User: A tryptophan sits exposed on a strand of this target, next to a rim of charged residues. The target is a ParE-like toxin from a Hyphomicrobiales type II ParDE toxin-antitoxin system, and the binder is a nanobody. I'd like to take its substitutions one at a time.
Target sequence: MEIVYLPSAVADLQWMRLYYSRVFPQGARRARQHLLATERLLADNPYAGEATGIADVREFPIRRTPFSIIYRVRSRRLEILRVWDQRGDPHKLGF
Starting nanobody: QVQLQESGGGLVQAGGSLRLSCAASGNTSNIIVMGWYRQAPGKEREFVAGISYAGRTNYADSVKGRFTISRDNAKNTVYLQMNSLKPEDTAVYYCAVQSLYLSVNGRLDTYWGQGTQVTVSS

Backbone model:
Amino acid sequence: MEIVYLPSAVADLQWMRLYYSRVFPQGARRARQHLLATERLLADNPYAGEATGIADVREFPIRRTPFSIIYRVRSRRLEILRVWDQRGDPHKLGF
Amino acid sequence: QVQLQESGGGLVQAGGSLRLSCAASGNTSNIIVMGWYRQAPGKEREFVAGISYAGRTNYADSVKGRFTISRDNAKNTVYLQMNSLKPEDTAVYYCAVQSLYLSVNGRLDTYWGQGTQVTVSS
């Protein structure tokens, strides 16, 4: 199944890069490896994520990171809606 | 637009409990994450607890084991059960939500409540 990142998820990836550049630079390479592995897993297993309260939207954690993939299953593609930081950093929320 | 209304704050003695509520109204169909933050005088606002759409919870280390976040999706309401309260938990508590999609402005919309005061006396 094709993986497509929506603009909302691209913004989240920019935050993820900032987190690993400032807070945990030693983990950056492994985090990218875990993200790519998660993409492959979901492409092969589109329903592996936990169902949410939003139709066709699922959540799957990225191992060994504070991030989760929020995605929507379509007929021919898997849309990545968010790469969500579970830590809830208030600076990301504009506080 | 989404409006958030916190309630349940107050004055409580150390060791006591409070339950905060945050009700979301308006266009709530695409809200993804609901969470609680707090701000003590002279300090930056800090994360307390969050709950994802799938119900995954996350807590600040300072509150783990004492606070529990939960959600009632039918009511668009998130709760924070605060047990074993300490004077250091004294703060204004805010709920926040963030949208699933970018707005027309190219930004993720984030909504904050007005806050509710929690005061823990010794």
What does the site look like before anything changes?

Advisor: The tryptophan is W84 of the target, and V33 of the binder rests against it. Nearby, the target offers two acids, E50 and E59, and a greasy patch that includes I54, I70 and L81. Basic residues such as R72, R82 and R87 lie among them. Numbering simply runs along each chain as shown, not by an antibody scheme. Every structure and every outcome here is computed from modelled complexes of the two proteins; nothing is measured.

User: Start with CDR1. What happens to the N30S + I32W mutant?

Advisor: It ranks far lower than the starting design, which stays the current lead. In the lead, I32 sits against the target's I70, while N30 only grazes I54. The model can't place the mutant with confidence, so no new contacts can be read. Tryptophan's extra bulk may not fit where isoleucine did, but this pair alone can't say which substitution matters.

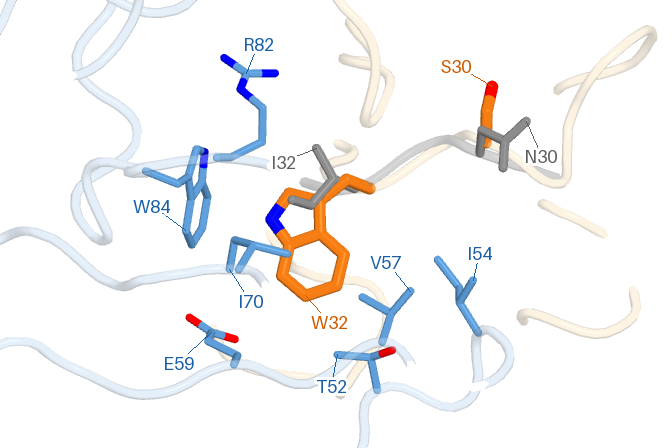
N30S + I32W, with the old side chains in gray, the new ones in orange and target residues in blue, including I54, I70 and W84. Here and below, any dashes link polar atoms that lie close in one sampled model; only those that persist from model to model count as bonds in the text.

User: And N58Y + Y101V, one substitution in CDR2 and one in CDR3?

Advisor: Predicted binding is essentially unchanged, and the lead stays as it was. N58's side chain hydrogen-bonds to the backbone of Q86, whereas Y58 rests against Q86 instead. Y101 loses its hydrogen bond to R72, since V101 has no steady contact. Elsewhere, R56 loses its salt bridge with E59 and the backbone of N105 gains a hydrogen bond to S8. These gains and losses probably offset each other.

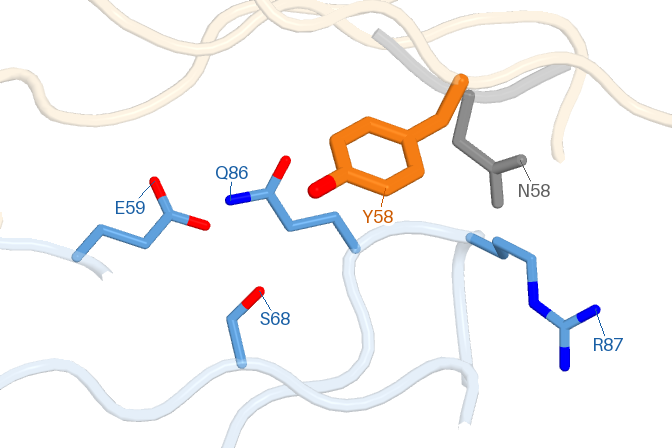
The N58Y substitution, drawn with target residues E59, Q86 and R87.

User: Next is L100K, in CDR3.

Advisor: This mutant is predicted to destabilize the complex badly, so it is not kept. L100 lies against I54 and L81, both greasy target residues. The model finds no trustworthy position for K100. A likely reason is that a charged side chain is a poor partner for that oily surface.

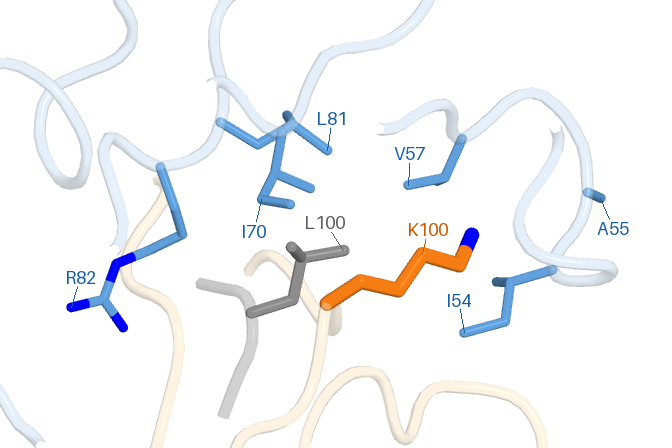
The L100K substitution beside target residues I54, I70 and L81.

User: What about R56F + N58Y, both in CDR2?

Advisor: Predicted affinity decreases, and the lead doesn't change. R56 forms salt bridges with E50 and E59 and also touches P61; N58 bonds to the backbone of Q86. Neither new contact can be read reliably. N58Y was tolerated beside Y101V, so losing the positive charge at 56 is the likelier cause, though this pair doesn't prove it.

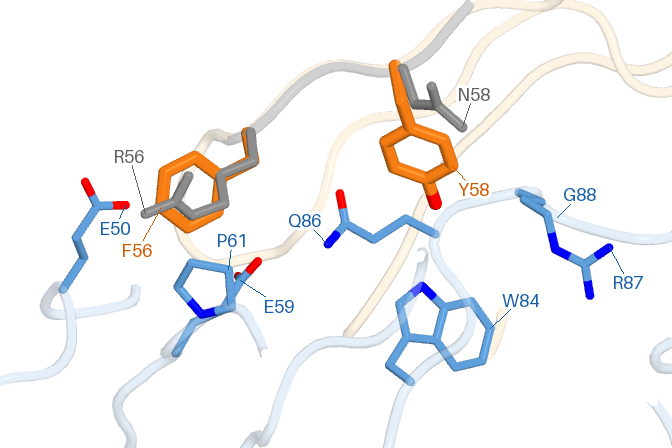
R56F + N58Y laid onto the earlier design's pose, near target residues E50, E59 and Q86.

User: Does I32W behave differently without N30S?

Advisor: No, it still ranks far lower, and the lead keeps I32. The isoleucine's contact with I70 is again replaced by a placement the model doesn't trust. I32W is therefore enough to cause the predicted drop without N30S. Excess bulk remains the plausible explanation.

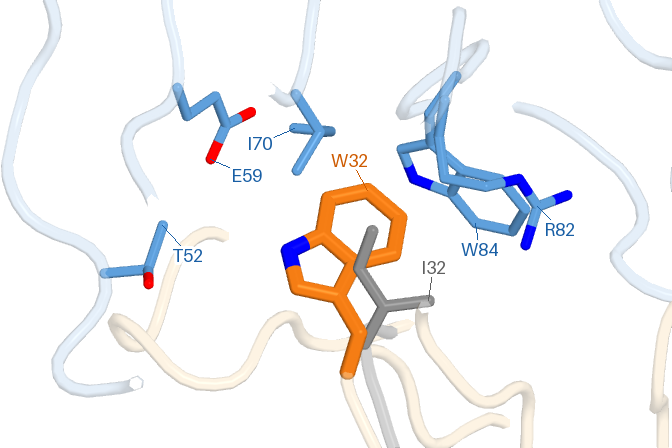
The I32W substitution alone, with target residues I70, R82 and W84.

User: Now Y101R + L102W, neighbours in CDR3.

Advisor: Predicted binding is far weaker, so both original residues stay. Y101 hydrogen-bonds to R72, and L102 sits against P7 and S8. The mutant has no dependable pose. An arginine at 101 would put positive charge near the positive R72, which may contribute, but the two substitutions aren't separated here.

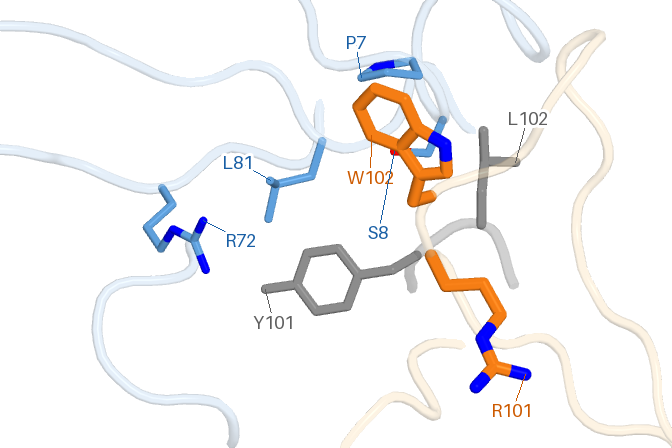
Y101R + L102W laid onto the earlier design's pose, with target residues P7, S8 and R72.

User: And A54Q, in CDR2?

Advisor: The mutant ranks lower, and A54 stays. The alanine makes a small contact with E59, while Q54 can't be placed confidently. Glutamine is longer, so crowding is a reasonable guess, but the model shows no specific clash to confirm it.

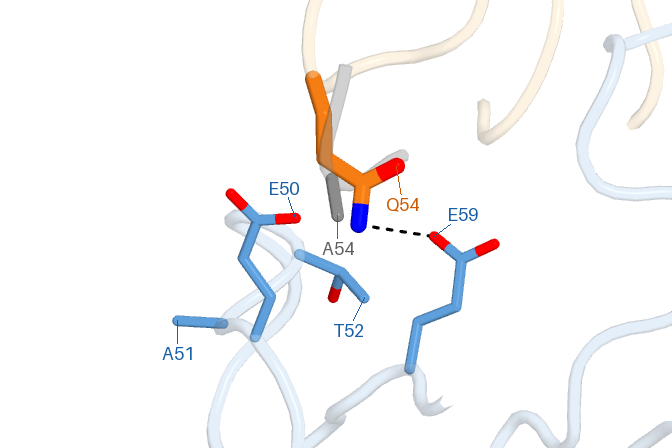
The A54Q substitution near target residues E50, T52 and E59.

User: S99G + T110I, at opposite ends of CDR3?

Advisor: This pair is predicted to destabilize the complex severely, and neither substitution is carried forward. The backbone of S99 hydrogen-bonds to R82, and T110 only grazes L93. Glycine also has a backbone that could make such a bond, so the lost contact doesn't explain the result. Nor can the blame be assigned to one substitution.

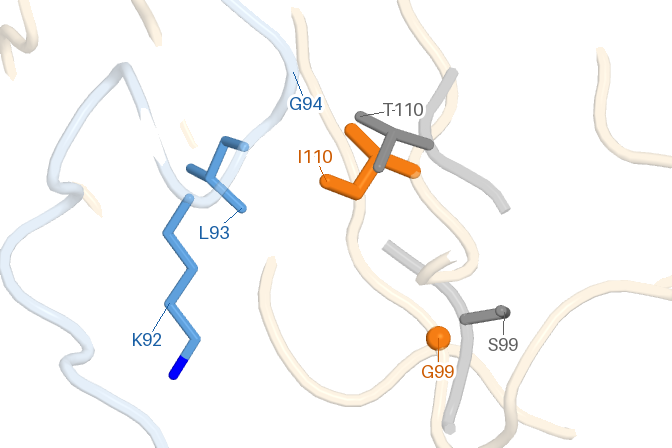
S99G + T110I, drawn with target residues K92, L93 and G94.

User: If lysine is one test of position 100, what does L100A show?

Advisor: Predicted affinity drops sharply here too, and L100 remains. Alanine is greasy but small, and the model gives it no confident placement against I54 and L81. Taken with L100K, this suggests that the position needs both greasiness and size.

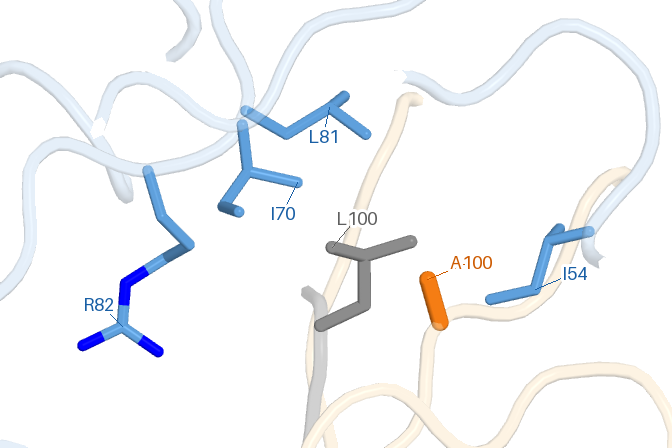
The L100A substitution beside target residues I54, I70 and L81.

User: What does S52R do, in CDR2?

Advisor: It ranks higher and becomes the current lead, so R52 is carried forward. S52 makes a hydrogen bond to E59. R52 makes a salt bridge with that same acid, and its side chain also bonds to the backbone of Q86. The pose shifts as well: Y37 gains a hydrogen bond to the backbone of R87, while R56 leaves P61. Pairing positive with negative charge is the likely benefit.

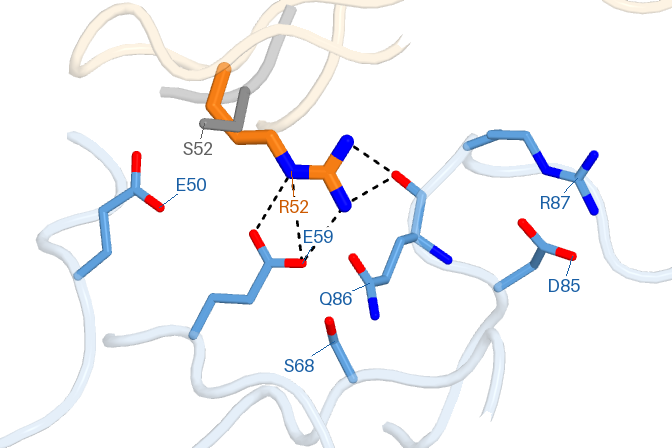
S52R, with the old binder laid onto the new pose, near target residues E50, E59 and Q86.

User: Would a shorter polar side chain serve there, as in R52N?

Advisor: Predicted binding is far weaker, so R52 stays in the lead. The arginine's salt bridge with E59 and its bond at Q86 give way to a side chain the model can't place reliably. Asparagine is neutral and shorter, so it probably can't replace the charge pairing.

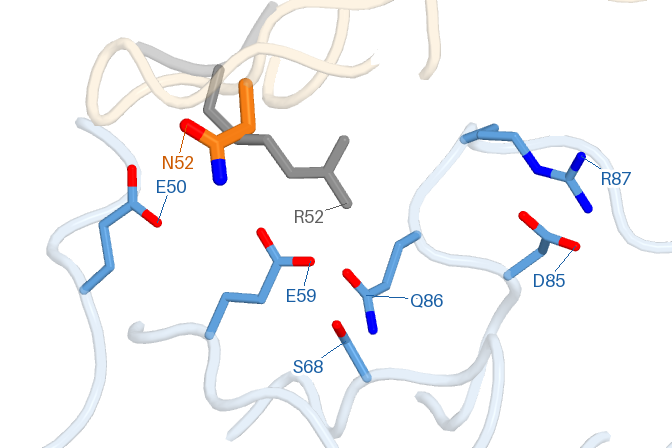
R52N laid onto the earlier design's pose, with target residues E50, E59 and Q86.

User: Then G106I, in CDR3.

Advisor: The mutant is predicted to stabilize the complex, and I106 joins R52 in the new current lead. G106 has no steady contact with the target. I106 reaches L6, S8, L81 and R82, and its backbone hydrogen-bonds to R82. The gain plausibly comes from giving the target's greasy residues a side chain to meet.

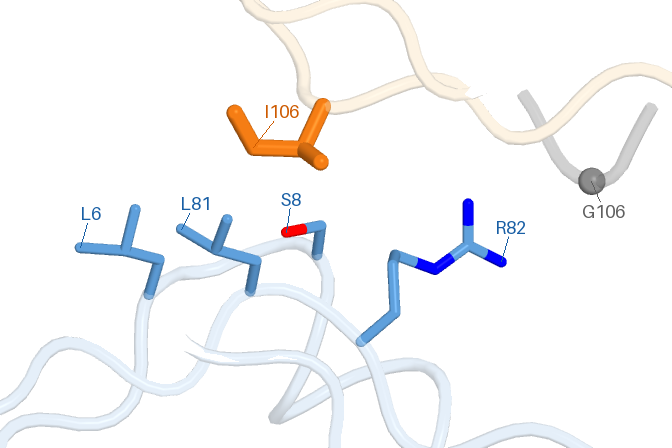
G106I, with the old binder laid onto the new pose, near target residues L6, S8, L81 and R82.

User: How does Q98R fare, also in CDR3?

Advisor: Predicted binding is about the same, so Q98 stays for now. Glutamine rests against W84; arginine does too, and adds a contact with G88. Keeping the tryptophan contact may be why little is lost, and the extra touch doesn't translate into a better rank.

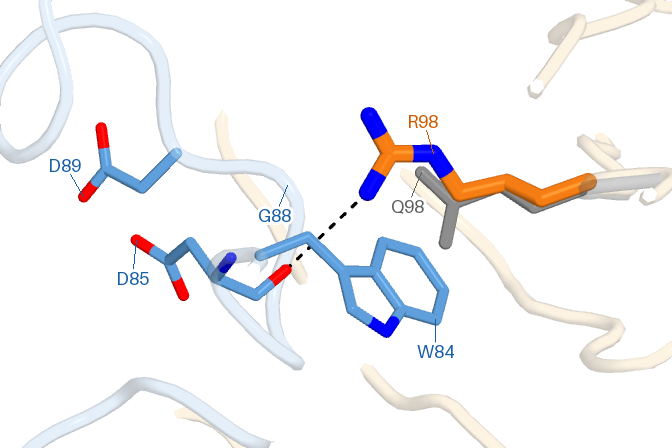
The Q98R substitution beside target residues W84, G88 and D89.

User: And R56N, in CDR2?

Advisor: It ranks lower, and the lead keeps R56. That arginine holds salt bridges with E50 and E59 and a hydrogen bond to Q86. N56 keeps only a contact with E50. Losing the positive charge beside two acids is the probable reason.

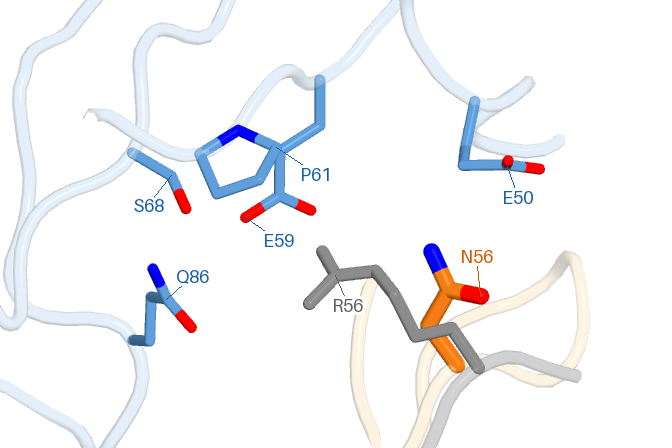
The R56N substitution near target residues E50, E59 and Q86.

User: L102Y, in CDR3?

Advisor: Predicted affinity falls steeply, so L102 stays. The contacts don't explain why: L102 touches only V57, whereas Y102 touches V57, I54 and R72. More contacts on paper don't guarantee a better prediction.

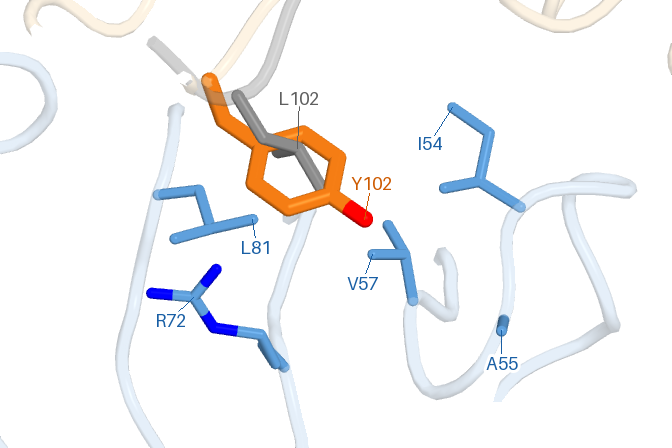
The L102Y substitution with target residues I54, V57 and R72.

User: S29L, in CDR1?

Advisor: Predicted binding is unchanged, and the lead keeps S29. Serine and leucine both merely brush G53 and I54. With so little contact either way, the side chain probably has little influence.

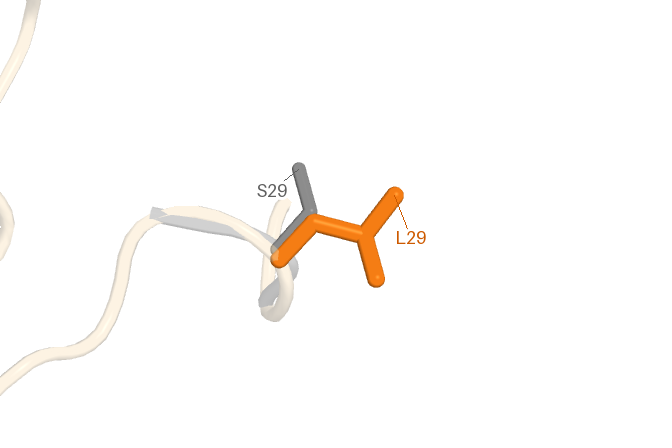
The S29L substitution, with no target residue close enough to be drawn.

User: What if both CDR2 arginines change, as R52Q + R56F?

Advisor: This mutant ranks far lower, and both arginines stay. Q52 only skims E59 and Q86, without the salt bridge, and F56 has no steady contact where R56 paired with E50 and E59. Removing two positive charges from an acidic patch likely hurts, though the pair doesn't show how much each loss costs.

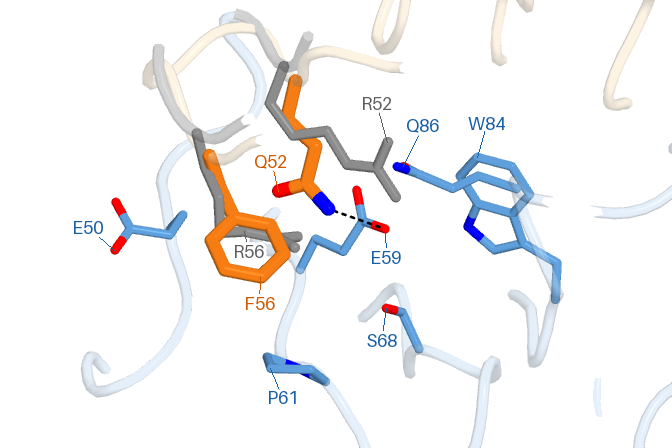
R52Q + R56F near target residues E50, E59 and Q86.

User: Finally for this series, Y53L + Q98R, across CDR2 and CDR3.

Advisor: Predicted binding is improved, and both substitutions enter the lead. L53 touches T52 and G53 more lightly than Y53 does. R98 rests against W84 and P90, and its side chain hydrogen-bonds to the backbone of G88. Elsewhere, E44 pairs with K92, R45 pairs with D89, and A54 meets E50, while I32 leaves W84. The new charge pairs may help. Q98R made no difference alone and Y53L has no test of its own, so the credit belongs to the pair.

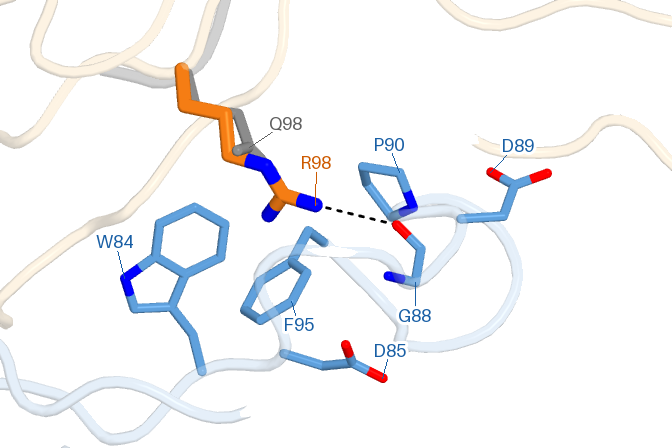
The Q98R substitution from the Y53L + Q98R mutant, with target residues W84, G88 and P90.

User: So which design is best overall?

Advisor: The last mutant is, carrying S52R, G106I, Y53L and Q98R. It ranks far higher than the starting design, and its interface is modelled with confidence. Whether it truly binds is unknown.
Final nanobody: QVQLQESGGGLVQAGGSLRLSCAASGNTSNIIVMGWYRQAPGKEREFVAGIRLAGRTNYADSVKGRFTISRDNAKNTVYLQMNSLKPEDTAVYYCAVRSLYLSVNIRLDTYWGQGTQVTVSS

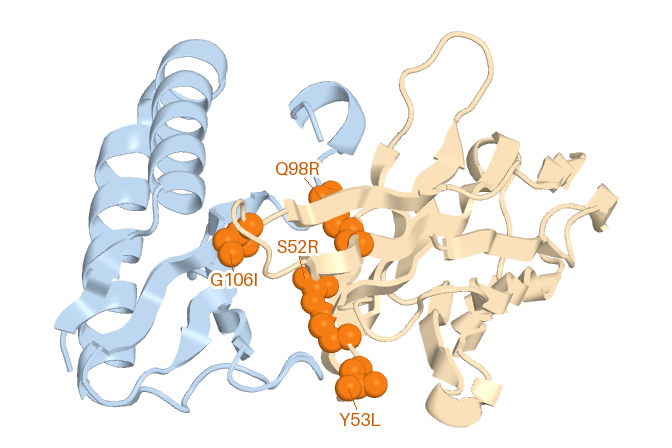
The whole final complex, with the target in pale blue, the binder in pale orange and the side chains that differ from the start as orange spheres.

User: What does this target want from a binder?

Advisor: The predictions favor positive charge facing E50 and E59. Arginine at 52 ranks above serine and asparagine, and R56 ranks above asparagine; the paired mutants that remove these charges fit the same pattern.

They also favor greasy side chains of the right size over the patch around I54, V57 and L81. L100 should stay large and uncharged, since lysine and alanine both rank far lower. L102 is best kept: tyrosine fails there for unclear reasons, and tryptophan was tried only alongside Y101R. At 106, isoleucine uses a spot that glycine leaves empty, beside S8, L81 and R82.

Around W84, R98 is neutral alone and part of a gain with Y53L, so the two are best treated as a set. In the final model, V33 and L108 also touch W84, while E44, R45 and D61 pair with K92, D89 and R87. Those five positions were never varied, so their importance is only inferred.

What to avoid is bulk at 32, where tryptophan ranks far lower, and glutamine in place of the small A54. S99G + T110I is also best avoided as a pair, with the cause unresolved. Position 29 offers little to gain from leucine, and N58Y + Y101V makes no real difference. The broad lesson is to match charge to the acids and greasy bulk to the greasy patch, and not to judge a substitution by its number of contacts alone.